User: The target is heat shock protein 15: MSTLSAEKLRIDKWLWAARFFKTRSLAKAAIEGGKVQLGGQRVKVSREIVVGDQLRIRQGWDERDVIVLGLSDQRRGAPEAQALYEETEESIARREQSAQARKLAGGMIDRPPGKPDKRARRQIHRFQNLNDA

The starting minibinder is: DEEDEEEQKEYVEDAENFFKNGKGYLTKEDLVELLERISDELEEMIQYAKQKGKFSPKLKKYYNRLLKLYKEVKREIQ

Co-folded model of the target and the binder:
């Protein structure tokens, strides 16, 4: 009966506790860099979240869509951290497909065909930053 | 902790495989994007070590592997 959870928790602390980022400073940097969305919208580092919120989180090669199932201000082991959220089936499938593409020559599934011109290269770069991270 | 180190290992392995399998087929734009992502991970490893107060032998191994890959990708761009 030790868990009188606050109804809210800062998103940067939750991301760290749920093991999406290995330090709280990294979580803050990711939020400031636009790598975390709540309900499809960019958020401030000070934003608080509640159970039921939907997050889109970009890290490394991956993008994960998750639903918050619990709040914790403590970073425990992987089983406890995984209990704090549920990744959507579509997100899991997308990550597995992306991982398979990385093992194949250059991720052909995610790259447009042909040689891009100058405008297409800027557009691809922007697209990759918005969708890959 | 062990879960963090496993994720760092997986990132390095995935990055190495991506470059190896794509060598000769990746555009300069792809290589620049890869280089940026590798650079971000290298910085994250440094900040992780700083917060832990030490640069563990396993993390140092993965950092050095990723740094080697960084240099290889950069050479391929030029």

Model: Every structure and binding outcome here is computed rather than measured.

User: What does the binder replacement Tyr11Leu do?

Model: Tyr11, in helix 1, rests against the target's Gly60 and Trp61. The variant is predicted to bind more weakly and has no reliable pose. Leucine probably cannot match a flat ring against this loop.

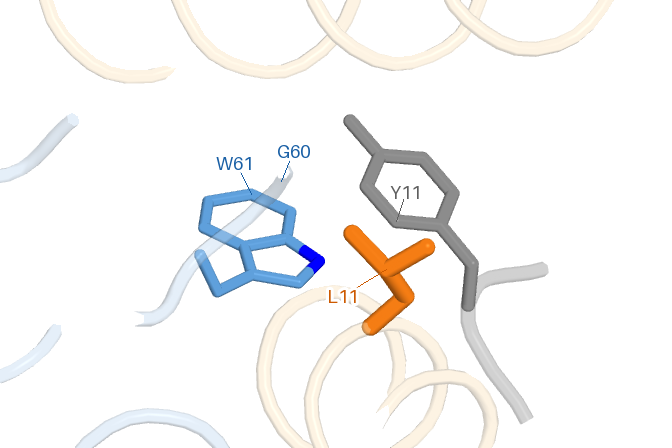
Tyr11Leu is shown with the old side chain in gray, the new one in orange, and target Gly60 and Trp61 in blue. Only one of the repeated predictions is pictured each time, with dashes for its possible hydrogen bonds; the text follows the consensus of the predictions, so the two can differ.

User: What about Asp4Met with Tyr11Phe?

Model: Asp4, in helix 1, forms salt bridges with target Arg19 and Arg75 and touches Lys22, while Tyr11 meets target Gly60 and Trp61. This pair is predicted to bind more weakly than the start, with uncertain placement. Losing the negative charge may be responsible, but this step cannot separate the replacements.

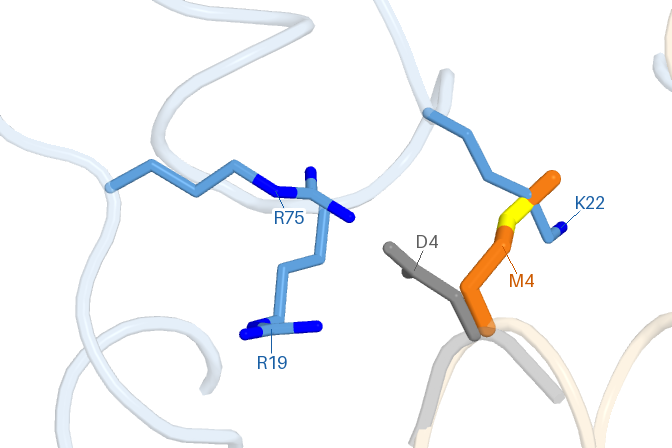
Asp4Met is shown beside target Arg19, Lys22 and Arg75.

User: And Gln47Phe with Tyr48Asn?

Model: In helix 2, Gln47 touches target Leu26 and Tyr48 lies against target Lys22. The design is predicted to bind more weakly. No dependable pose emerges, so either added bulk at 47 or the missing ring at 48 could be the cause.

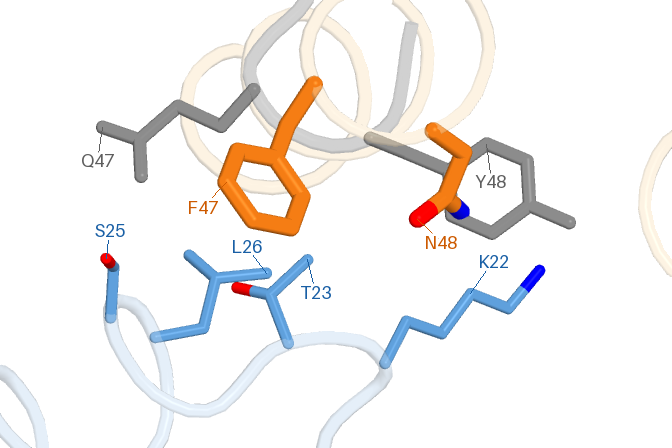
Gln47Phe and Tyr48Asn appear with target Lys22, Thr23, Ser25 and Leu26.

User: How does Phe18Trp fare?

Model: Phe18, in helix 1, leans on target Arg102. With tryptophan, the binder is predicted to bind more tightly, making this the best design so far. The pose shifts, and Trp18 reaches target Gly107 and Ile109 as well as Arg102. Its larger ring probably covers more surface.

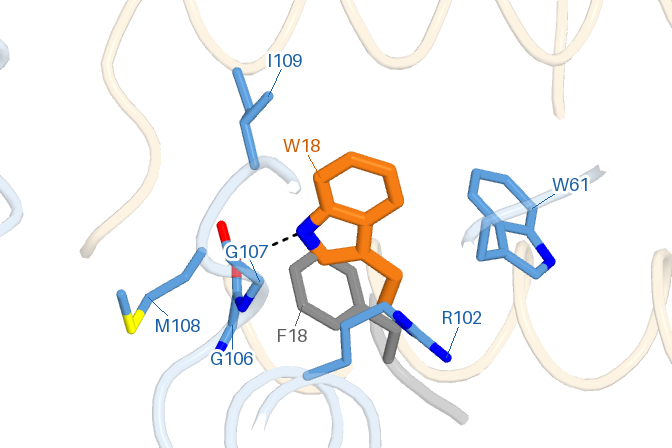
Phe18Trp is shown among target residues including Trp61, Arg102, Gly107 and Ile109.

User: With Trp18 kept, what does Asp4Gly do?

Model: Asp4 pairs with target Arg19 and Arg75 and touches Lys22. The glycine variant is predicted to bind far more weakly and cannot be placed reliably. Glycine cannot form those salt bridges and may also loosen the helix.

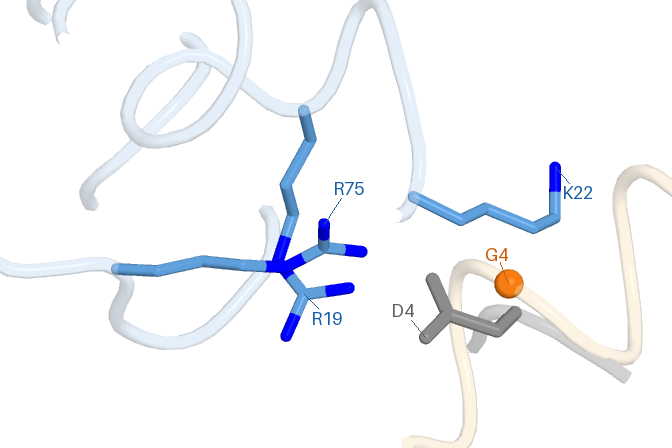
Asp4Gly appears with target Arg19, Lys22 and Arg75.

User: What about Arg37Tyr?

Model: Arg37, in helix 2, lies against target Trp61 and hydrogen-bonds to the Gly60 backbone, though it sits near the target's positive Arg58. This variant is predicted to bind far more weakly, without a trustworthy pose. Arginine's reach and hydrogen bonding may outweigh the repulsion.

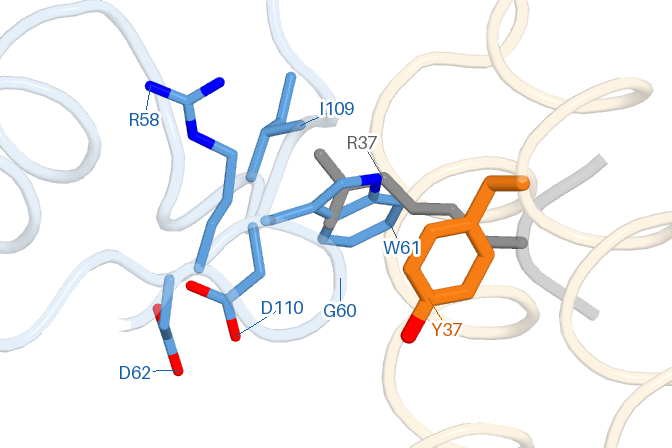
Arg37Tyr is shown near target residues including Arg58, Gly60 and Trp61.

User: And Tyr11Phe without a change at position 4?

Model: Tyr11 still contacts target Gly60 and Trp61. The result is predicted to bind more tightly and becomes the best design so far. Phe11 keeps both contacts, suggesting the hydroxyl is unnecessary. Elsewhere, binder Phe55 and Lys60 now touch target Leu130, and binder Asn64 hydrogen-bonds to its backbone, though the link to position 11 is unclear. This points to Asp4Met as the earlier pair's problem, although that pair also lacked Trp18.

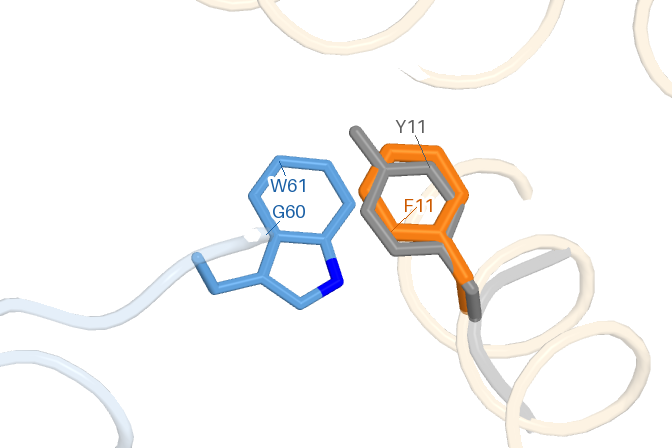
Tyr11Phe is shown against target Gly60 and Trp61.

User: Keeping Phe11 and Trp18, what happens with Glu44Lys?

Model: Glu44, in helix 2, touches target Leu26. With lysine, the design is predicted to bind far more weakly, and its placement is uncertain. A positive charge may be unwelcome on a surface already rich in lysine and arginine.

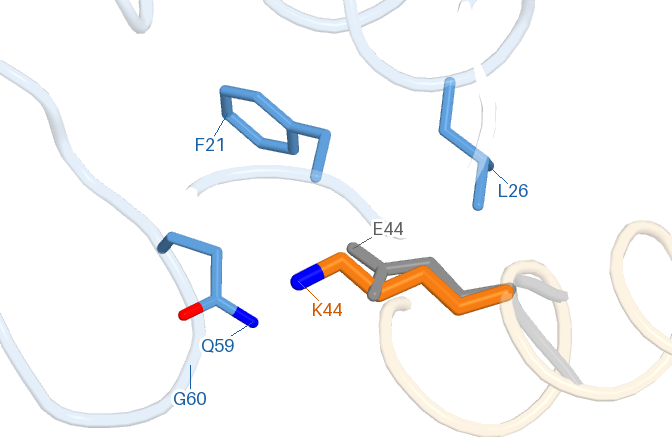
Glu44Lys appears with target Phe21, Leu26, Gln59 and Gly60.

User: What does Lys60Phe do?

Model: Binder Lys60, in helix 3, rests on target Leu130. The variant is predicted to bind more weakly. Phe60 finds no lasting partner, and the binder moves, separating its Asp30, Val32 and Leu42 from target Arg111, Pro116 and Phe127, respectively. Those wider losses may explain the result.

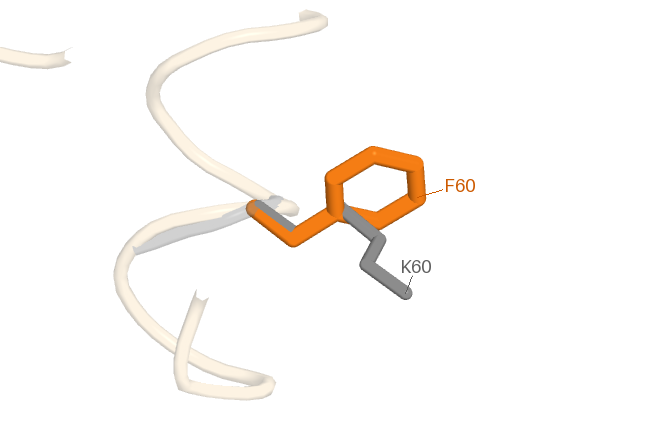
Lys60Phe is shown with no target residue close enough to draw.

User: How about Leu26Tyr with Leu34His?

Model: The binder's Leu26, in a loop, has no stable target contact, while its Leu34, in helix 2, touches target Trp61. The combination is predicted to bind far more weakly and lacks a reliable pose. Polar histidine may spoil the packing around Trp61, but neither replacement is tested alone.

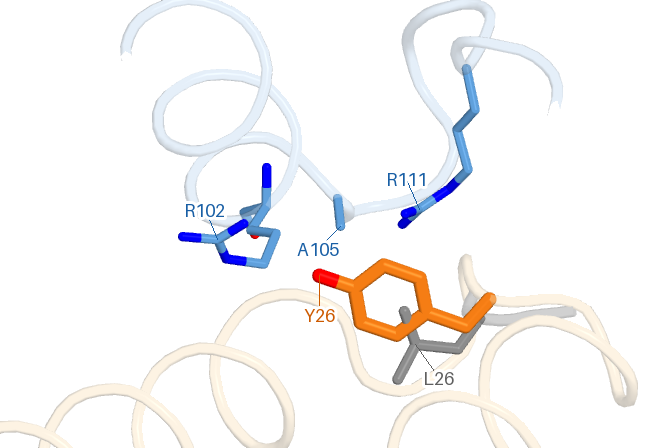
Leu26Tyr appears near target Arg102, Ala105 and Arg111.

User: And Phe11Ser?

Model: Phe11 covers target Gly60 and Trp61. With serine there, the binder is predicted to bind far more weakly, with no dependable placement. Together with the leucine result, this suggests the site needs a broad aromatic face.

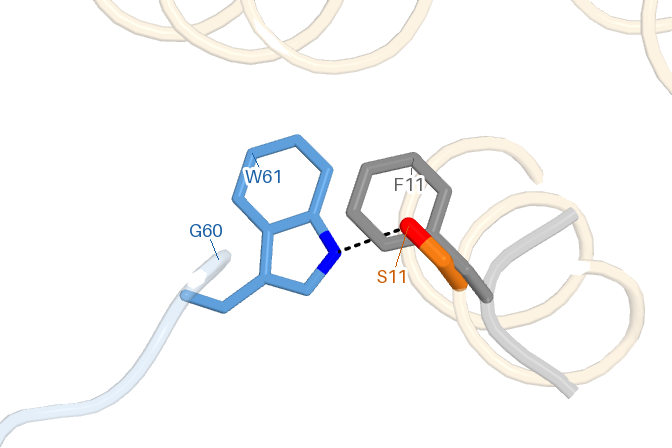
Phe11Ser is shown beside target Gly60 and Trp61.

User: What about Tyr25Asn with Glu33Tyr?

Model: Neither Tyr25, in a binder loop, nor Glu33, in helix 2, contacts the target consistently. This design is predicted to bind far more tightly, so both replacements join the best design so far. Asn25 remains without a steady partner, while Tyr33 hydrogen-bonds to the backbone of target Trp61 and lies against Ile109. Binder Arg37 loses its own bond to that backbone. Tyr33 looks the likelier contributor, though this step does not isolate it.

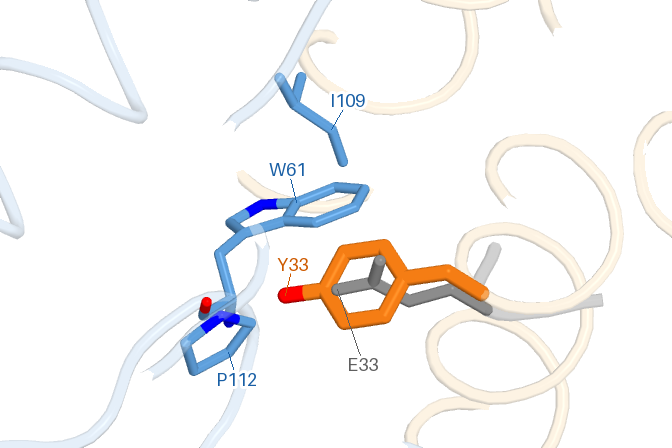
Glu33Tyr appears with target Trp61, Ile109 and Pro112.

User: On that design, what does Gln8Phe do?

Model: Gln8, in helix 1, touches target Lys22. The variant is predicted to bind far more weakly. Phe8 retains that contact, but binder Asp1 loses its salt bridge to target Arg75. The ring may disturb the nearby charge pairing.

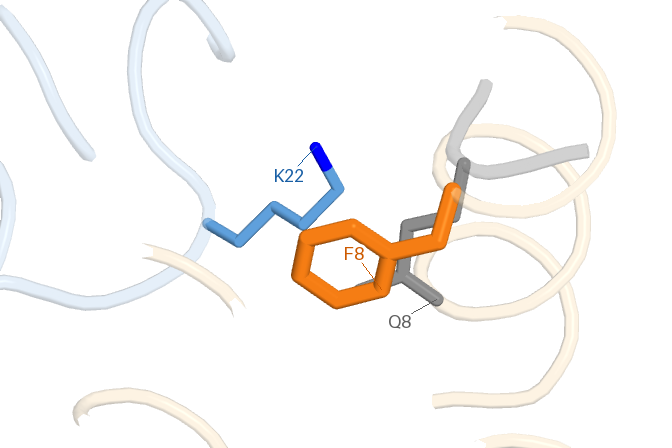
Gln8Phe is shown next to target Lys22.

User: And Asn25Trp with Glu29Ser?

Model: Asn25 has no regular partner, and Glu29, in helix 2, only grazes target Arg111. The pair is predicted to bind more weakly. Ser29 gains a hydrogen bond to Arg111 and Trp25 makes no lasting contact, so the contacts do not explain the decline.

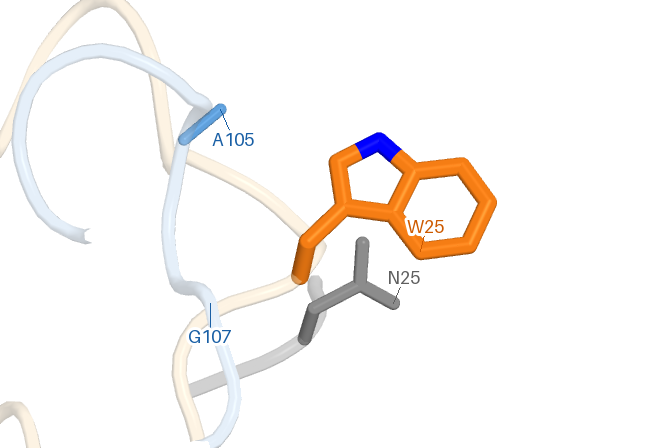
Asn25Trp appears near target Ala105 and Gly107.

User: How does Asp4Tyr fare?

Model: Asp4 still bridges target Arg19 and Arg75 beside Lys22. The tyrosine version is predicted to bind far more weakly, and its pose is unresolved. Methionine, glycine and tyrosine differ greatly in size but all lack charge, which is probably what matters here.

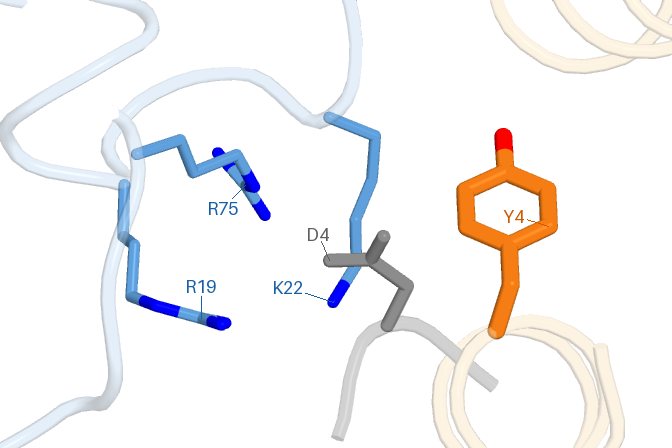
Asp4Tyr is shown with target Arg19, Lys22 and Arg75.

User: What about Glu44Phe?

Model: Glu44 sits against target Leu26. This design is predicted to bind far more weakly, even though Phe44 touches target Leu26, Ala29, Ala30 and Lys35. The pose shifts: binder Asp4 gains contacts with target Thr23 and Leu26, and Trp18 with target Gly107. However, binder Asp1 loses both arginine salt bridges and binder Glu3 leaves target Arg19. As with lysine, removing the acid may cost favorable electrostatics, which extra packing does not repay.

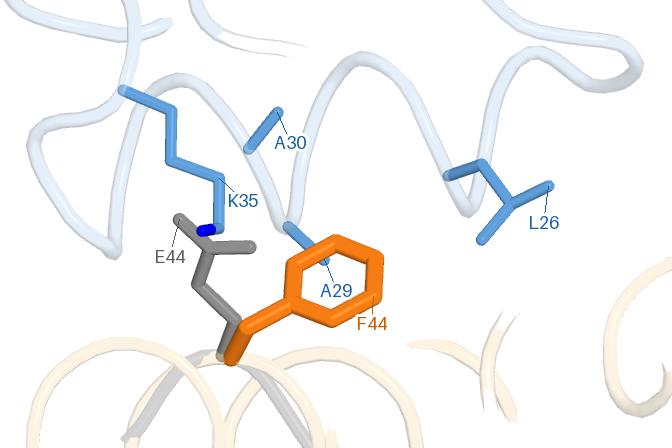
Glu44Phe appears among target Leu26, Ala29, Ala30 and Lys35.

User: What does Tyr33Ile do?

Model: Tyr33 bonds to the target's Trp61 backbone and touches Ile109. With isoleucine, the binder is predicted to bind more weakly. The Ile109 contact survives but the hydrogen bond goes, suggesting that tyrosine's reach and hydroxyl contribute.

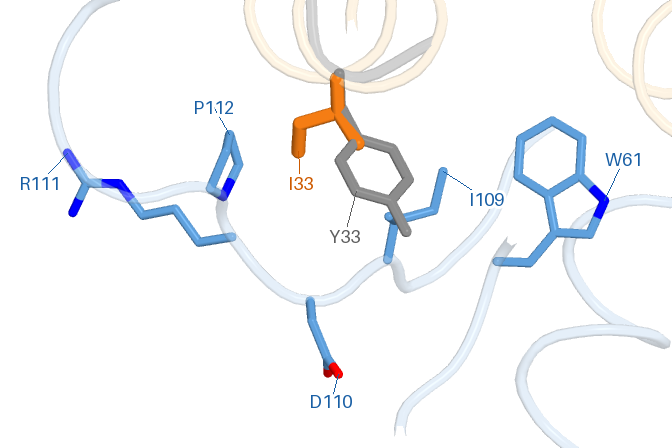
Tyr33Ile is shown with target residues including Trp61, Ile109 and Pro112.

User: And Trp18Tyr with Tyr33Phe?

Model: Trp18 now spans target Trp61, Arg102, Gly106 and Ile109, while Tyr33 meets the Trp61 backbone and Ile109. The combination is predicted to bind far more weakly. In a shifted pose, Tyr18 keeps only Arg102, and Phe33 touches Trp61 without the hydrogen bond. Binder Asp1, Glu43 and Tyr63 also lose polar links to target Arg75, Arg126 and Gln128, respectively. Both the smaller ring and the missing hydroxyl may matter.

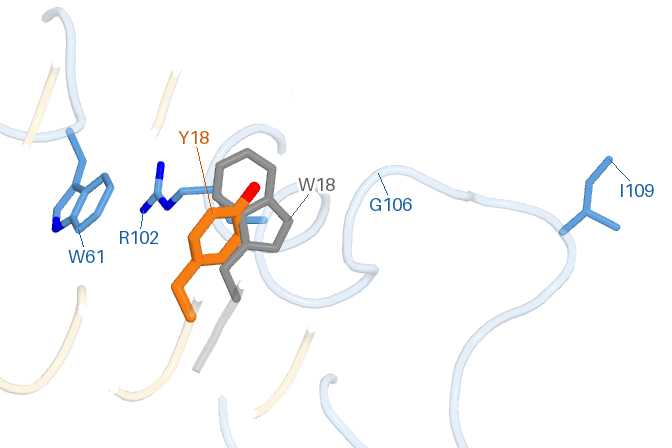
Trp18Tyr appears with target Trp61, Arg102, Gly106 and Ile109.

User: Which design is best overall?

Model: The one carrying Tyr11Phe, Phe18Trp, Tyr25Asn and Glu33Tyr, which is predicted to bind far more tightly than the start and has a confidently modelled interface: DEEDEEEQKEFVEDAENWFKNGKGNLTKEDLVYLLERISDELEEMIQYAKQKGKFSPKLKKYYNRLLKLYKEVKREIQ

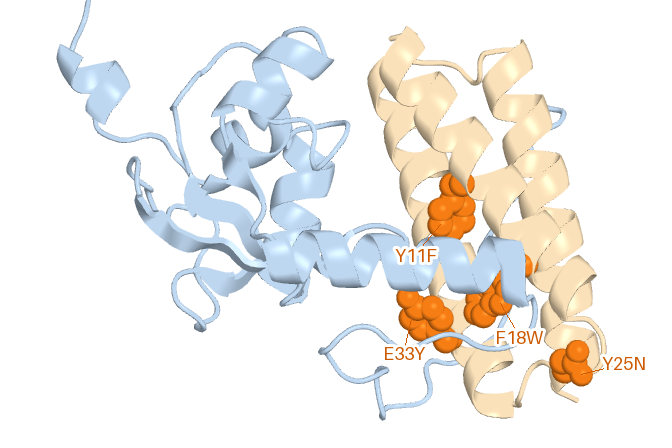
The whole final complex shows the target in pale blue and the binder in pale orange, with side chains that differ from the start as orange spheres.

User: What does this target want from a binder?

Model: The predictions favor aromatic side chains around target Trp61 and Ile109: phenylalanine at binder position 11, tryptophan at 18, and tyrosine at 33, where it can hydrogen-bond to the target backbone. Binder Leu34 and Arg37 complete that patch.

They also favor acids facing the target's basic residues, especially binder Asp4, supported by Asp1, against target Arg19 and Arg75. Glutamate is preferred at 44, and binder Gln8 and Lys60 fare better than phenylalanine in their places.

By these predictions, avoid removing the charge at 4 or 44, losing the ring at 11 or 33, and adding hydrophobic bulk that pulls existing salt bridges apart.